The site on this CHC2 zinc finger domain-containing protein from Lysobacter posed a mixed chemical problem. Its helices and loops presented hydrophobic side chains, charged groups and exposed backbone close together, so a binder had to cover the nonpolar patches while accommodating the polar atoms between them.

Target sequence: MLPEPQSYFGQRVIGLRKPNAAGWAQGQCPFHRDLGAAFRVNLKWERPWWHCHGSPSCGSGGMVDFHSRLYGLTFEEAVAELLQGAA

The starting binder was a nanobody (VHH), numbered sequentially along its chain: QVQLVESGGRLVQTGGSLRLSCAASGDLRRVALLGWFRQAPGKEREFVAAIIRNFGNTYYADSVAGRFTISRDNAKNTVALQMNSLKPEDTAIYYCAANREVRYGDEYDYWGQGTQVTVSS

Co-folded model of the target and the binder:
């Protein structure tokens, strides 16, 4: 079972705000020097989805993709850590 | 199981420069943020600078911005603090720290034992 999304992203995205009614929360992207709140993640969906609105964009993905990118892990390593680290 | 070892602390004159280094070892897979803190005698430990390990975003306390530069080297397991235009107020024990999260600027998961920096007038 993957970690609870609001807690997971709140601990890794500086200034992550509460999600709006549609489930979108925004904060400071950790993947580039972000002086605005370019990072967006949907926390309402069963599978959270994030997107960087930076110029240029840092991309998008799910929690596994975020974890893989932030820590420099392969997809399989990120899955293993998220499933173990959820505890 | 992350170990942090600081080096480079010494006595320097006001206006001088000093470079601190921190070697990180152990299981770094979950380390997102590396940083420096300092503690002067009789004061609380305070944040100095931090860098996101894999992306290089940097953060600085207002008191050191423009004078100090945090950087990482090629191995990404070593972080440095270049300190320029040093003042007596910079005198402190400087600690390297590592955190698994990016969110918390003053409570990190792992700490070094510190290196003394003394700035004389």
């Amino acid at each position: 079972m993957l970690p609870e999304p609001q807690s997971y992203f709140g601990q890794r995205v500086i200034g992550l705000r509460k999600p709006n009614a549609a489930g979108w929360a925004q904060g400071q992207c950790p993947f580039h020097r972000d002086l605005g709140a370019a990072f967006r993640v949907n926390l309402k969906w069963e599978r959270p989805w994030w997107h960087c609105h930076g110029s240029p964009s840092c991309g998008s993905g799910g929690m596994v993709d975020f974890h893989s990118r932030l820590y420099g892990l392969t997809f399989e390593e990120a899955v293993a850590e998220l499933l173990q680290g959820a505890a | 199981q992350v170990q942090l070892v600081e080096s480079g602390g010494r006595l320097v004159q006001t206006g001088g420069s000093l470079r601190l280094s921190c070697a990180a070892s152990g299981d770094l897979r979950r380390v997102a943020l590396l940083g420096w803190f300092r503690q002067a005698p009789g004061k609380e430990r305070e944040f100095v600078a931090a860098i996101i390990r894999n992306f290089g975003n940097t953060y600085y306390a207002d008191s050191v911005a423009g004078r100090f530069t945090i950087s990482r080297d090629n191995a990404k397991n070593t972080v440095a603090l270049q300190m320029n235009s040093l003042k007596p107020e910079d005198t402190a024990i400087y600690y390297c720290a590592a955190n698994r999260e990016v969110r918390y600027g003053d409570e990190y998961d792992y700490w070094g034992q510190g290196t003394q920096v003394t700035v004389s007038s």

All structures and outcomes described here came from computational prediction and assessment of the interface, not from measurement. Each variant was built on, and compared with, the best design up to that point, called the reference. All mutations were in the binder.

The first mutation was E to Y at position 101, in CDR3, where the glutamate had rested against target Q11. This variant, set against the starting design, was predicted to be a much stronger binder and became the reference. Y101 lay against both Q11 and R12 of the target, although binder N54 and F55 each lost a contact. The broad aromatic face probably covered these long polar side chains better than a carboxylate could.

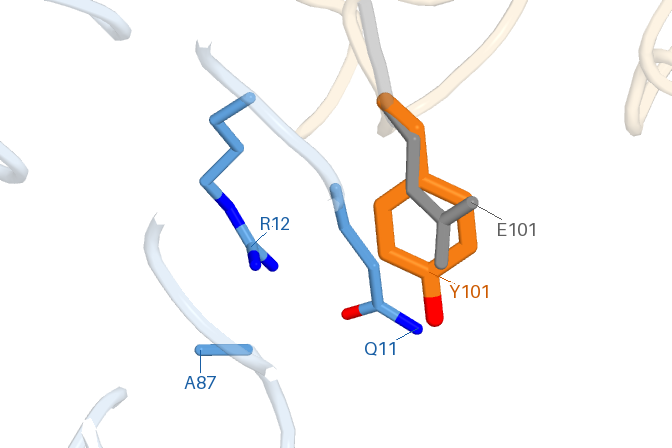
E to Y at position 101 beside target Q11, R12 and A87, with the old side chain gray, the new one orange and target residues blue. In every panel, a dashed line is a polar contact in that particular model; the text goes by what most predictions agree on, which may be fewer bonds.

Y to L at position 104 replaced a CDR3 tyrosine that touched target I14. For predicted binding, the mutation was beneficial, and it was carried forward. L104 kept the same partner, so the contacts did not explain the gain, though a compact aliphatic group may have fitted the isoleucine better.

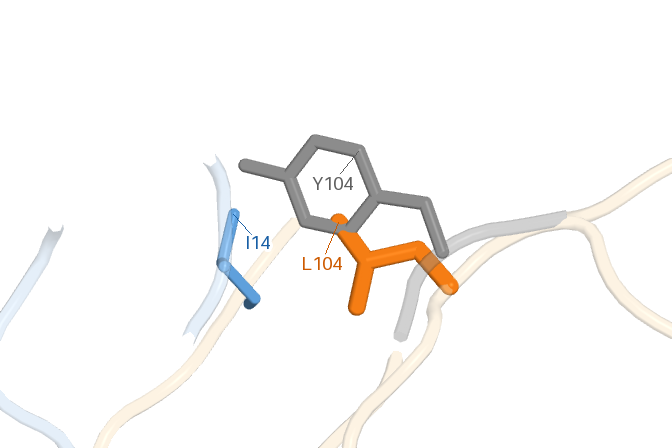
Y to L at position 104 beside target I14.

N to D at position 57 altered a CDR2 residue that lay against target H32 and hydrogen-bonded to the backbone of P30 and H32. The binder bearing it was predicted to engage the target less tightly than the reference. D57 retained the H32 contacts but not the bond to P30, and binder I52 also lost touch with that proline. A negative charge was probably unwelcome so near the loop's carbonyl oxygens.

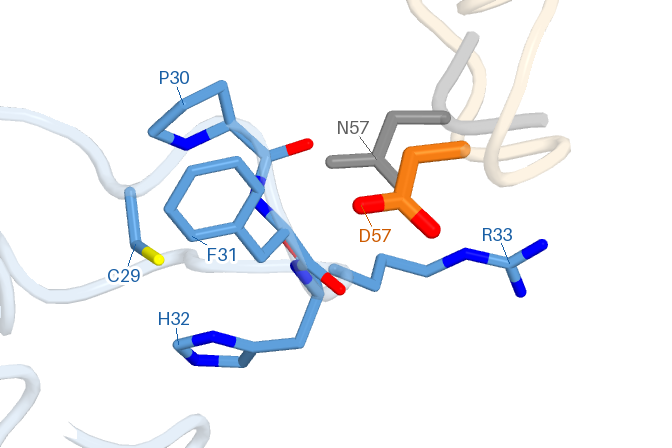
N to D at position 57 with target C29 through R33.

One variant combined R to E at position 30, N to Q at position 54 and Y to I at position 59. These residues had provided, respectively, a salt bridge to target E81, a hydrogen bond to the R69 backbone and packing against I14. In the prediction, the variant looked like a far worse binder than the reference. The salt bridge was gone, Q54 lay along target L70, Y71 and G72 without the hydrogen bond, and I59 only grazed I14. Any of these changes could have contributed.

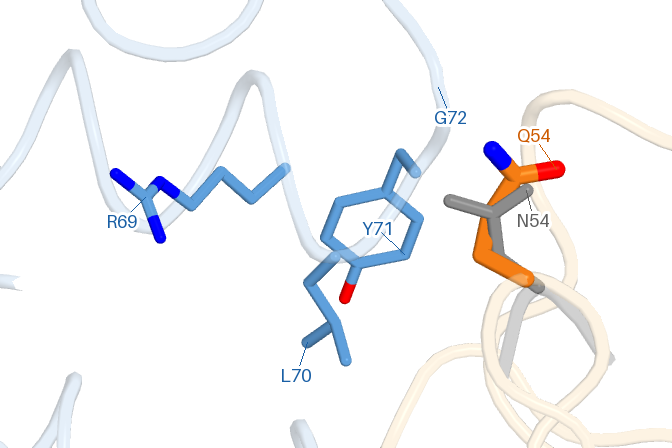
N to Q at position 54 with target R69, L70, Y71 and G72.

N to E at position 57 was paired with Y to I at position 59 and Y to Q at position 101. The original residues had contacted target P30 and H32, I14, and Q11 and R12, respectively. Against the reference, the combination was predicted to lose on binding by a wide margin. No reliable bound structure emerged, and the effects of adding a charge and removing the aromatic rings could not be separated.

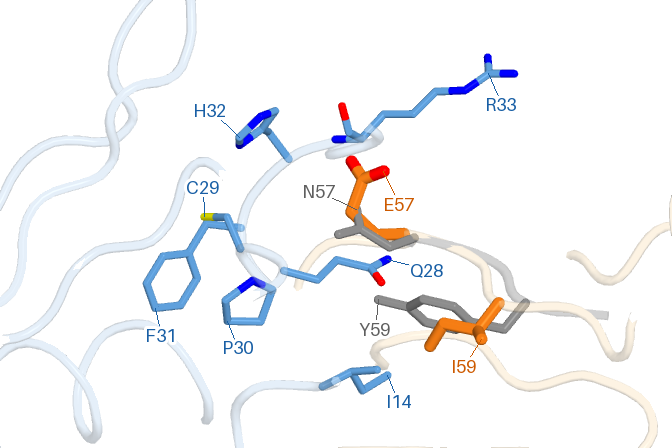
N to E at position 57 and Y to I at position 59, with target I14 and Q28 through R33.

Another variant carried F to T at position 55, N to A at position 57 and R to T at position 103. Binder F55 had leaned on target F31 and R69, N57 had bonded to the backbone of P30 and H32, and R103 had only brushed Q11. The predicted association was stronger than in the reference, and all three mutations were carried forward. T55 hydrogen-bonded to the target P30 backbone and touched F31, A57 nestled against P30 and H32, and T103 stayed marginal, near I14. Binder I52 shifted from target P30 to L70, while binder R29 lost its contacts. Smaller side chains may have let CDR2 settle more favorably, but this comparison could credit no single mutation.

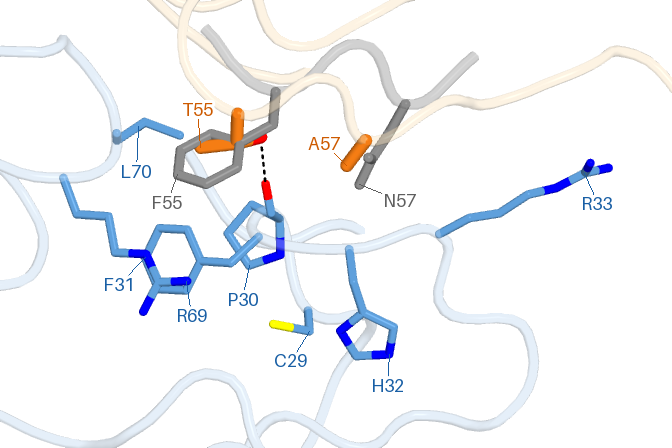
N to A at position 57 and F to T at position 55, with target C29 through R33, R69 and L70.

A to L at position 32 enlarged a CDR1 residue seated against target L70 and Y71. The variant was predicted to be a much weaker binder than the reference. L32 touched the same pair, but binder R53 lost its hydrogen bond to the target Y71 backbone and binder V102 lost contact with L70. The added bulk probably pushed neighboring loops out of place.

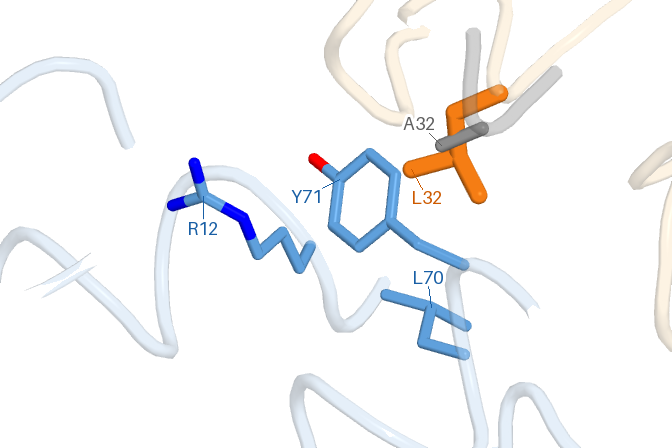
A to L at position 32 with target R12, L70 and Y71.

N to Y at position 54, T to W at position 55 and Y to V at position 59 were introduced together. Binder N54 and T55 had hydrogen-bonded to the target backbone at R69 and P30, respectively, and Y59 had covered I14. For predicted binding, the set was strongly detrimental. The complex could not be modelled with confidence. Large rings in place of both small polar residues may have crowded CDR2, although the valine could also have mattered.

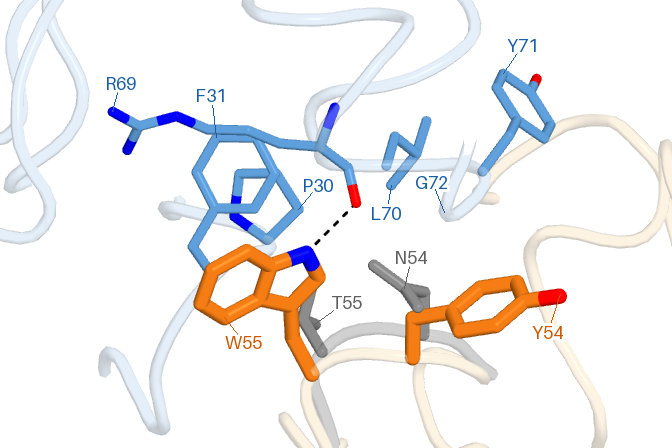
N to Y at position 54 and T to W at position 55, with target P30, F31 and R69 through G72.

T to Y at position 55 replaced the threonine that bonded to the target P30 backbone and touched F31. This binder was expected to engage the target less tightly than the reference. Y55 lay against target F31 and R69 and hydrogen-bonded to R69, but the P30 bond disappeared and binder N54 lost touch with target G72. The new bond apparently did not compensate.

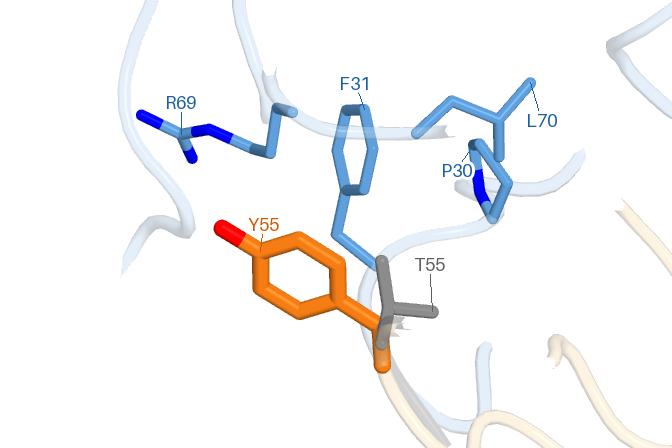
T to Y at position 55 with target P30, F31, R69 and L70.

T to F at position 55 restored the starting residue in place of that same threonine and its P30 and F31 contacts. As modelled, the variant looked like a worse binder than the reference. F55 returned to target F31 and R69 without a hydrogen bond, and binder N54 no longer rested on target Y71 or G72. Both aromatic replacements thus suggested that a small hydroxyl-bearing side chain suited this loop better.

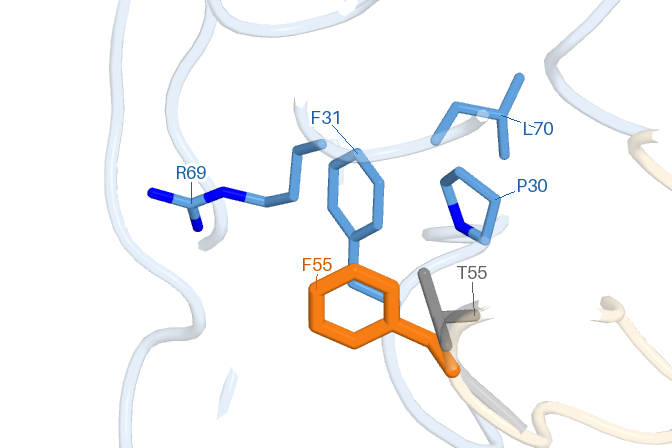
T to F at position 55 with target P30, F31, R69 and L70.

R to S at position 30, I to W at position 52 and T to V at position 103 formed another variant. Binder R30 had paired with target E81, I52 had pressed against L70, and T103 had scarcely reached I14. Against the reference, the variant was predicted to lose heavily on binding. It yielded no dependable binding geometry. Crowding by the tryptophan was a plausible cause, but was not tested alone.

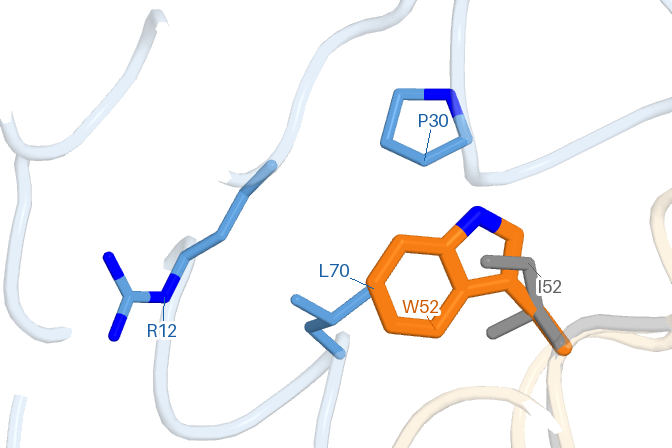
I to W at position 52, overlaid on the reference pose, with target R12, P30 and L70.

Y to F at position 59 removed the hydroxyl from the ring that covered target I14. The computed association was weaker than in the reference. F59 touched target I14 and Q28, but binder A57 lost contact with target P30 and H32, and binder Y60 with target R33. The hydroxyl may have helped position this stretch of the binder, though no hydrogen bond from it was identified.

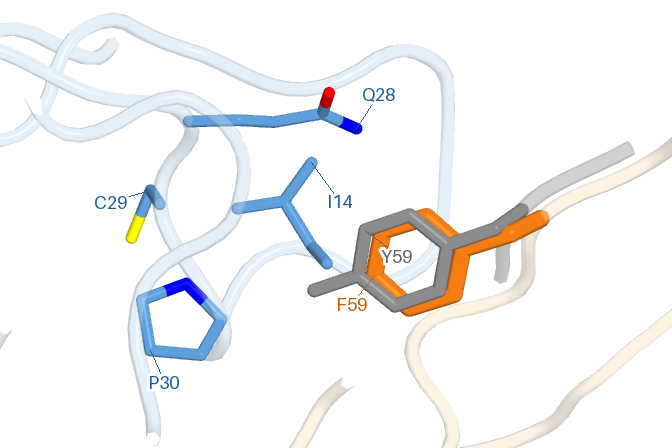
Y to F at position 59 with target I14, Q28, C29 and P30.

R to F at position 30 replaced the CDR1 arginine that formed a salt bridge with target E81. The variant was predicted to be a roughly equivalent binder, and the reference was retained. F30 rested against E81, suggesting that packing could substitute for the charge pair or that the pair contributed little.

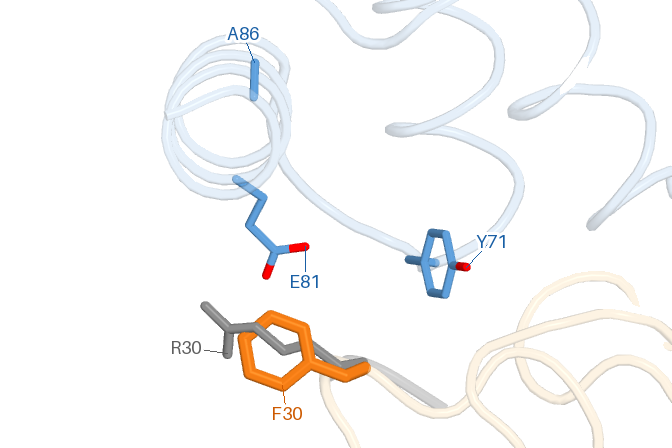
R to F at position 30 with target Y71, E81 and A86.

A to M at position 32 was combined with T to A at position 55 and T to Y at position 58. Binder A32 had sat against target L70 and Y71, T55 had bonded to the P30 backbone, and T58 had just reached R33. For predicted binding, the combination was highly detrimental. M32 extended to target R12, A55 touched only F31, and Y58 lay against R33 with a backbone hydrogen bond to it. CDR2 gained further backbone bonds, but binder N54 lost its bond to target R69 and binder V102 its contact with L70. The new contacts probably reflected a shifted, poorer fit.

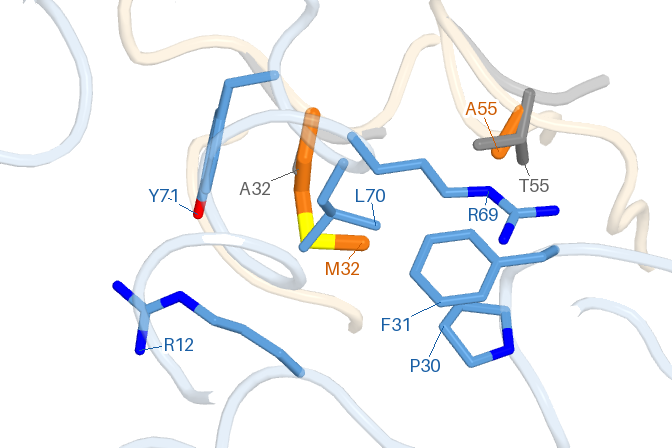
A to M at position 32 and T to A at position 55, with target R12, P30, F31 and R69 through Y71.

I to E at position 52 changed the CDR2 residue in contact with target L70. The binder bearing it was predicted to engage the target far less tightly than the reference. No credible pose was obtained, plausibly because a carboxylate would be costly to bury against a hydrophobic patch.

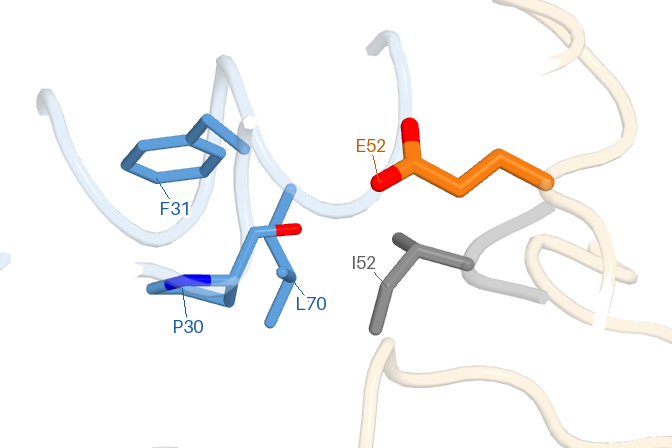
I to E at position 52 with target P30, F31 and L70.

A to G at position 57 removed the methyl group that sat against target P30 and H32. In the model, this variant looked like a worse binder than the reference. G57 made only glancing contact with the target loop from P30 to R33. Lost packing and a more flexible backbone were both possible causes.

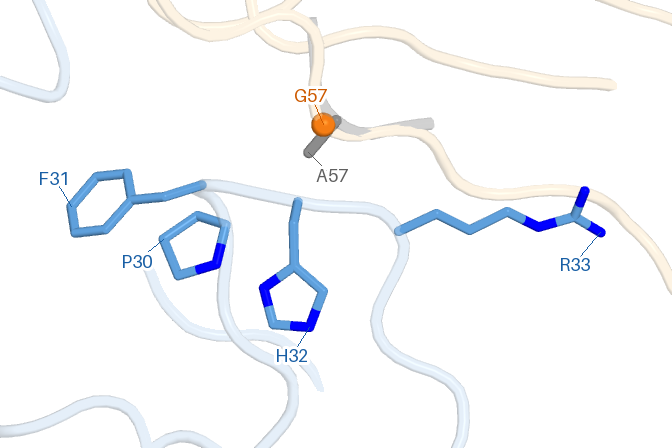
A to G at position 57 with target P30, F31, H32 and R33.

Y to L at position 59 put an aliphatic side chain where the tyrosine had met target I14. Against the reference, the mutation was predicted to lose on binding. L59 touched target L35 instead, while binder A57 slipped from target P30 and H32 to R33. Hydrophobicity alone apparently could not hold this segment in place.

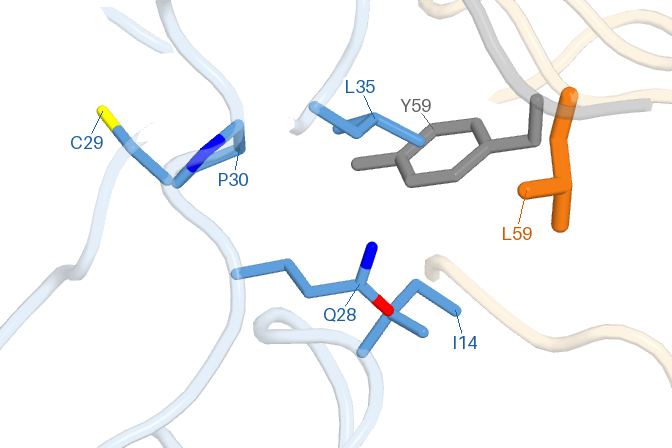
Y to L at position 59 with target I14, Q28, C29, P30 and L35.

Y to N at position 59 exchanged the ring on target I14 for a short amide. The predicted association was weaker than in the reference. N59 hydrogen-bonded to target Q28 but gave up I14, and binder A57 lost target P30, as it had with phenylalanine and leucine here. The full tyrosine side chain therefore seemed to support its neighbor's fit.

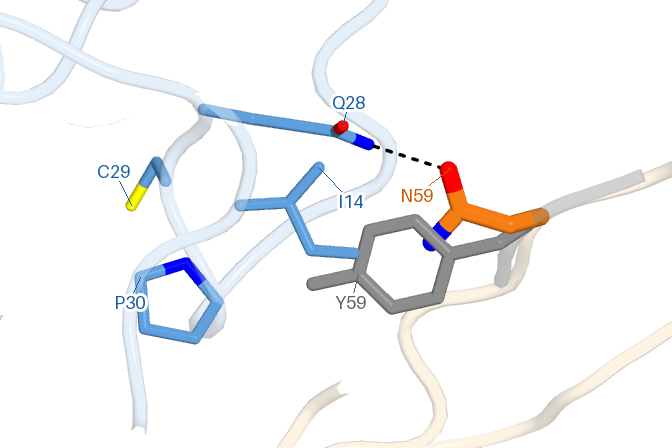
Y to N at position 59 with target I14, Q28, C29 and P30.

A to M at position 32 was also tested alone, replacing the alanine against target L70 and Y71. The variant was predicted to be a much weaker binder than the reference. Its placement on the target was unresolved. Together with the leucine result, this suggested little room beyond a methyl group, and methionine could by itself have accounted for the earlier combination's decline.

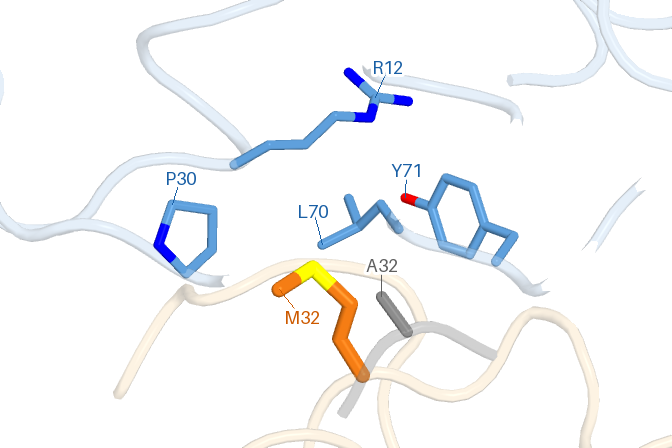
A to M at position 32 with target R12, P30, L70 and Y71.

The best design overall carried F to T at position 55, N to A at position 57, E to Y at position 101, R to T at position 103 and Y to L at position 104. It had a confidently modelled interface and was predicted to bind far better than the starting design.

Final sequence: QVQLVESGGRLVQTGGSLRLSCAASGDLRRVALLGWFRQAPGKEREFVAAIIRNTGATYYADSVAGRFTISRDNAKNTVALQMNSLKPEDTAIYYCAANRYVTLGDEYDYWGQGTQVTVSS

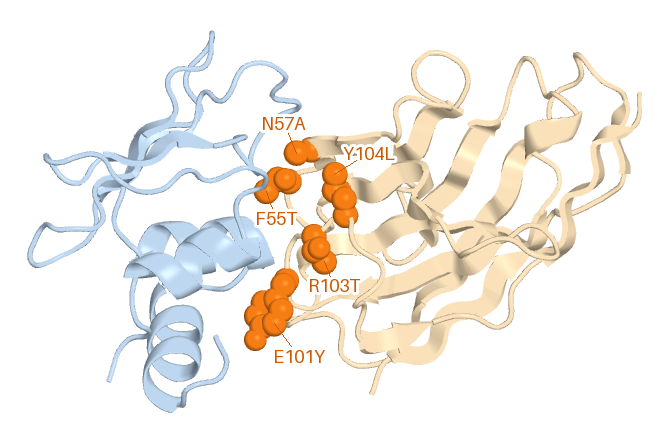
The final complex, with the target pale blue, the binder pale orange and side chains that differ from the start shown as orange spheres.

The predictions favored a binder that covered the target's nonpolar patches closely and met its exposed backbone with well-placed hydrogen bonds. In CDR3, they favored tyrosine at position 101 across target Q11 and R12, and leucine at position 104 against I14, with binder V102 touching both regions. Around target L70 and Y71, they favored alanine at position 32 and a hydrophobic isoleucine at position 52. Binder R53, N54 and R100 supplied hydrogen bonds nearby, though none was mutated alone. Along the target loop from P30 to H32, they favored threonine at position 55 and alanine at position 57, supported by tyrosine at position 59 on I14. Position 30 accepted arginine or phenylalanine, and position 103 made little contact.

The predictions disfavored larger side chains at position 32, aromatic rings at position 55, acidic residues at positions 52 and 57, glycine at position 57 and every replacement tried for binder Y59. New contacts generally brought no predicted benefit when they came at the expense of neighboring ones.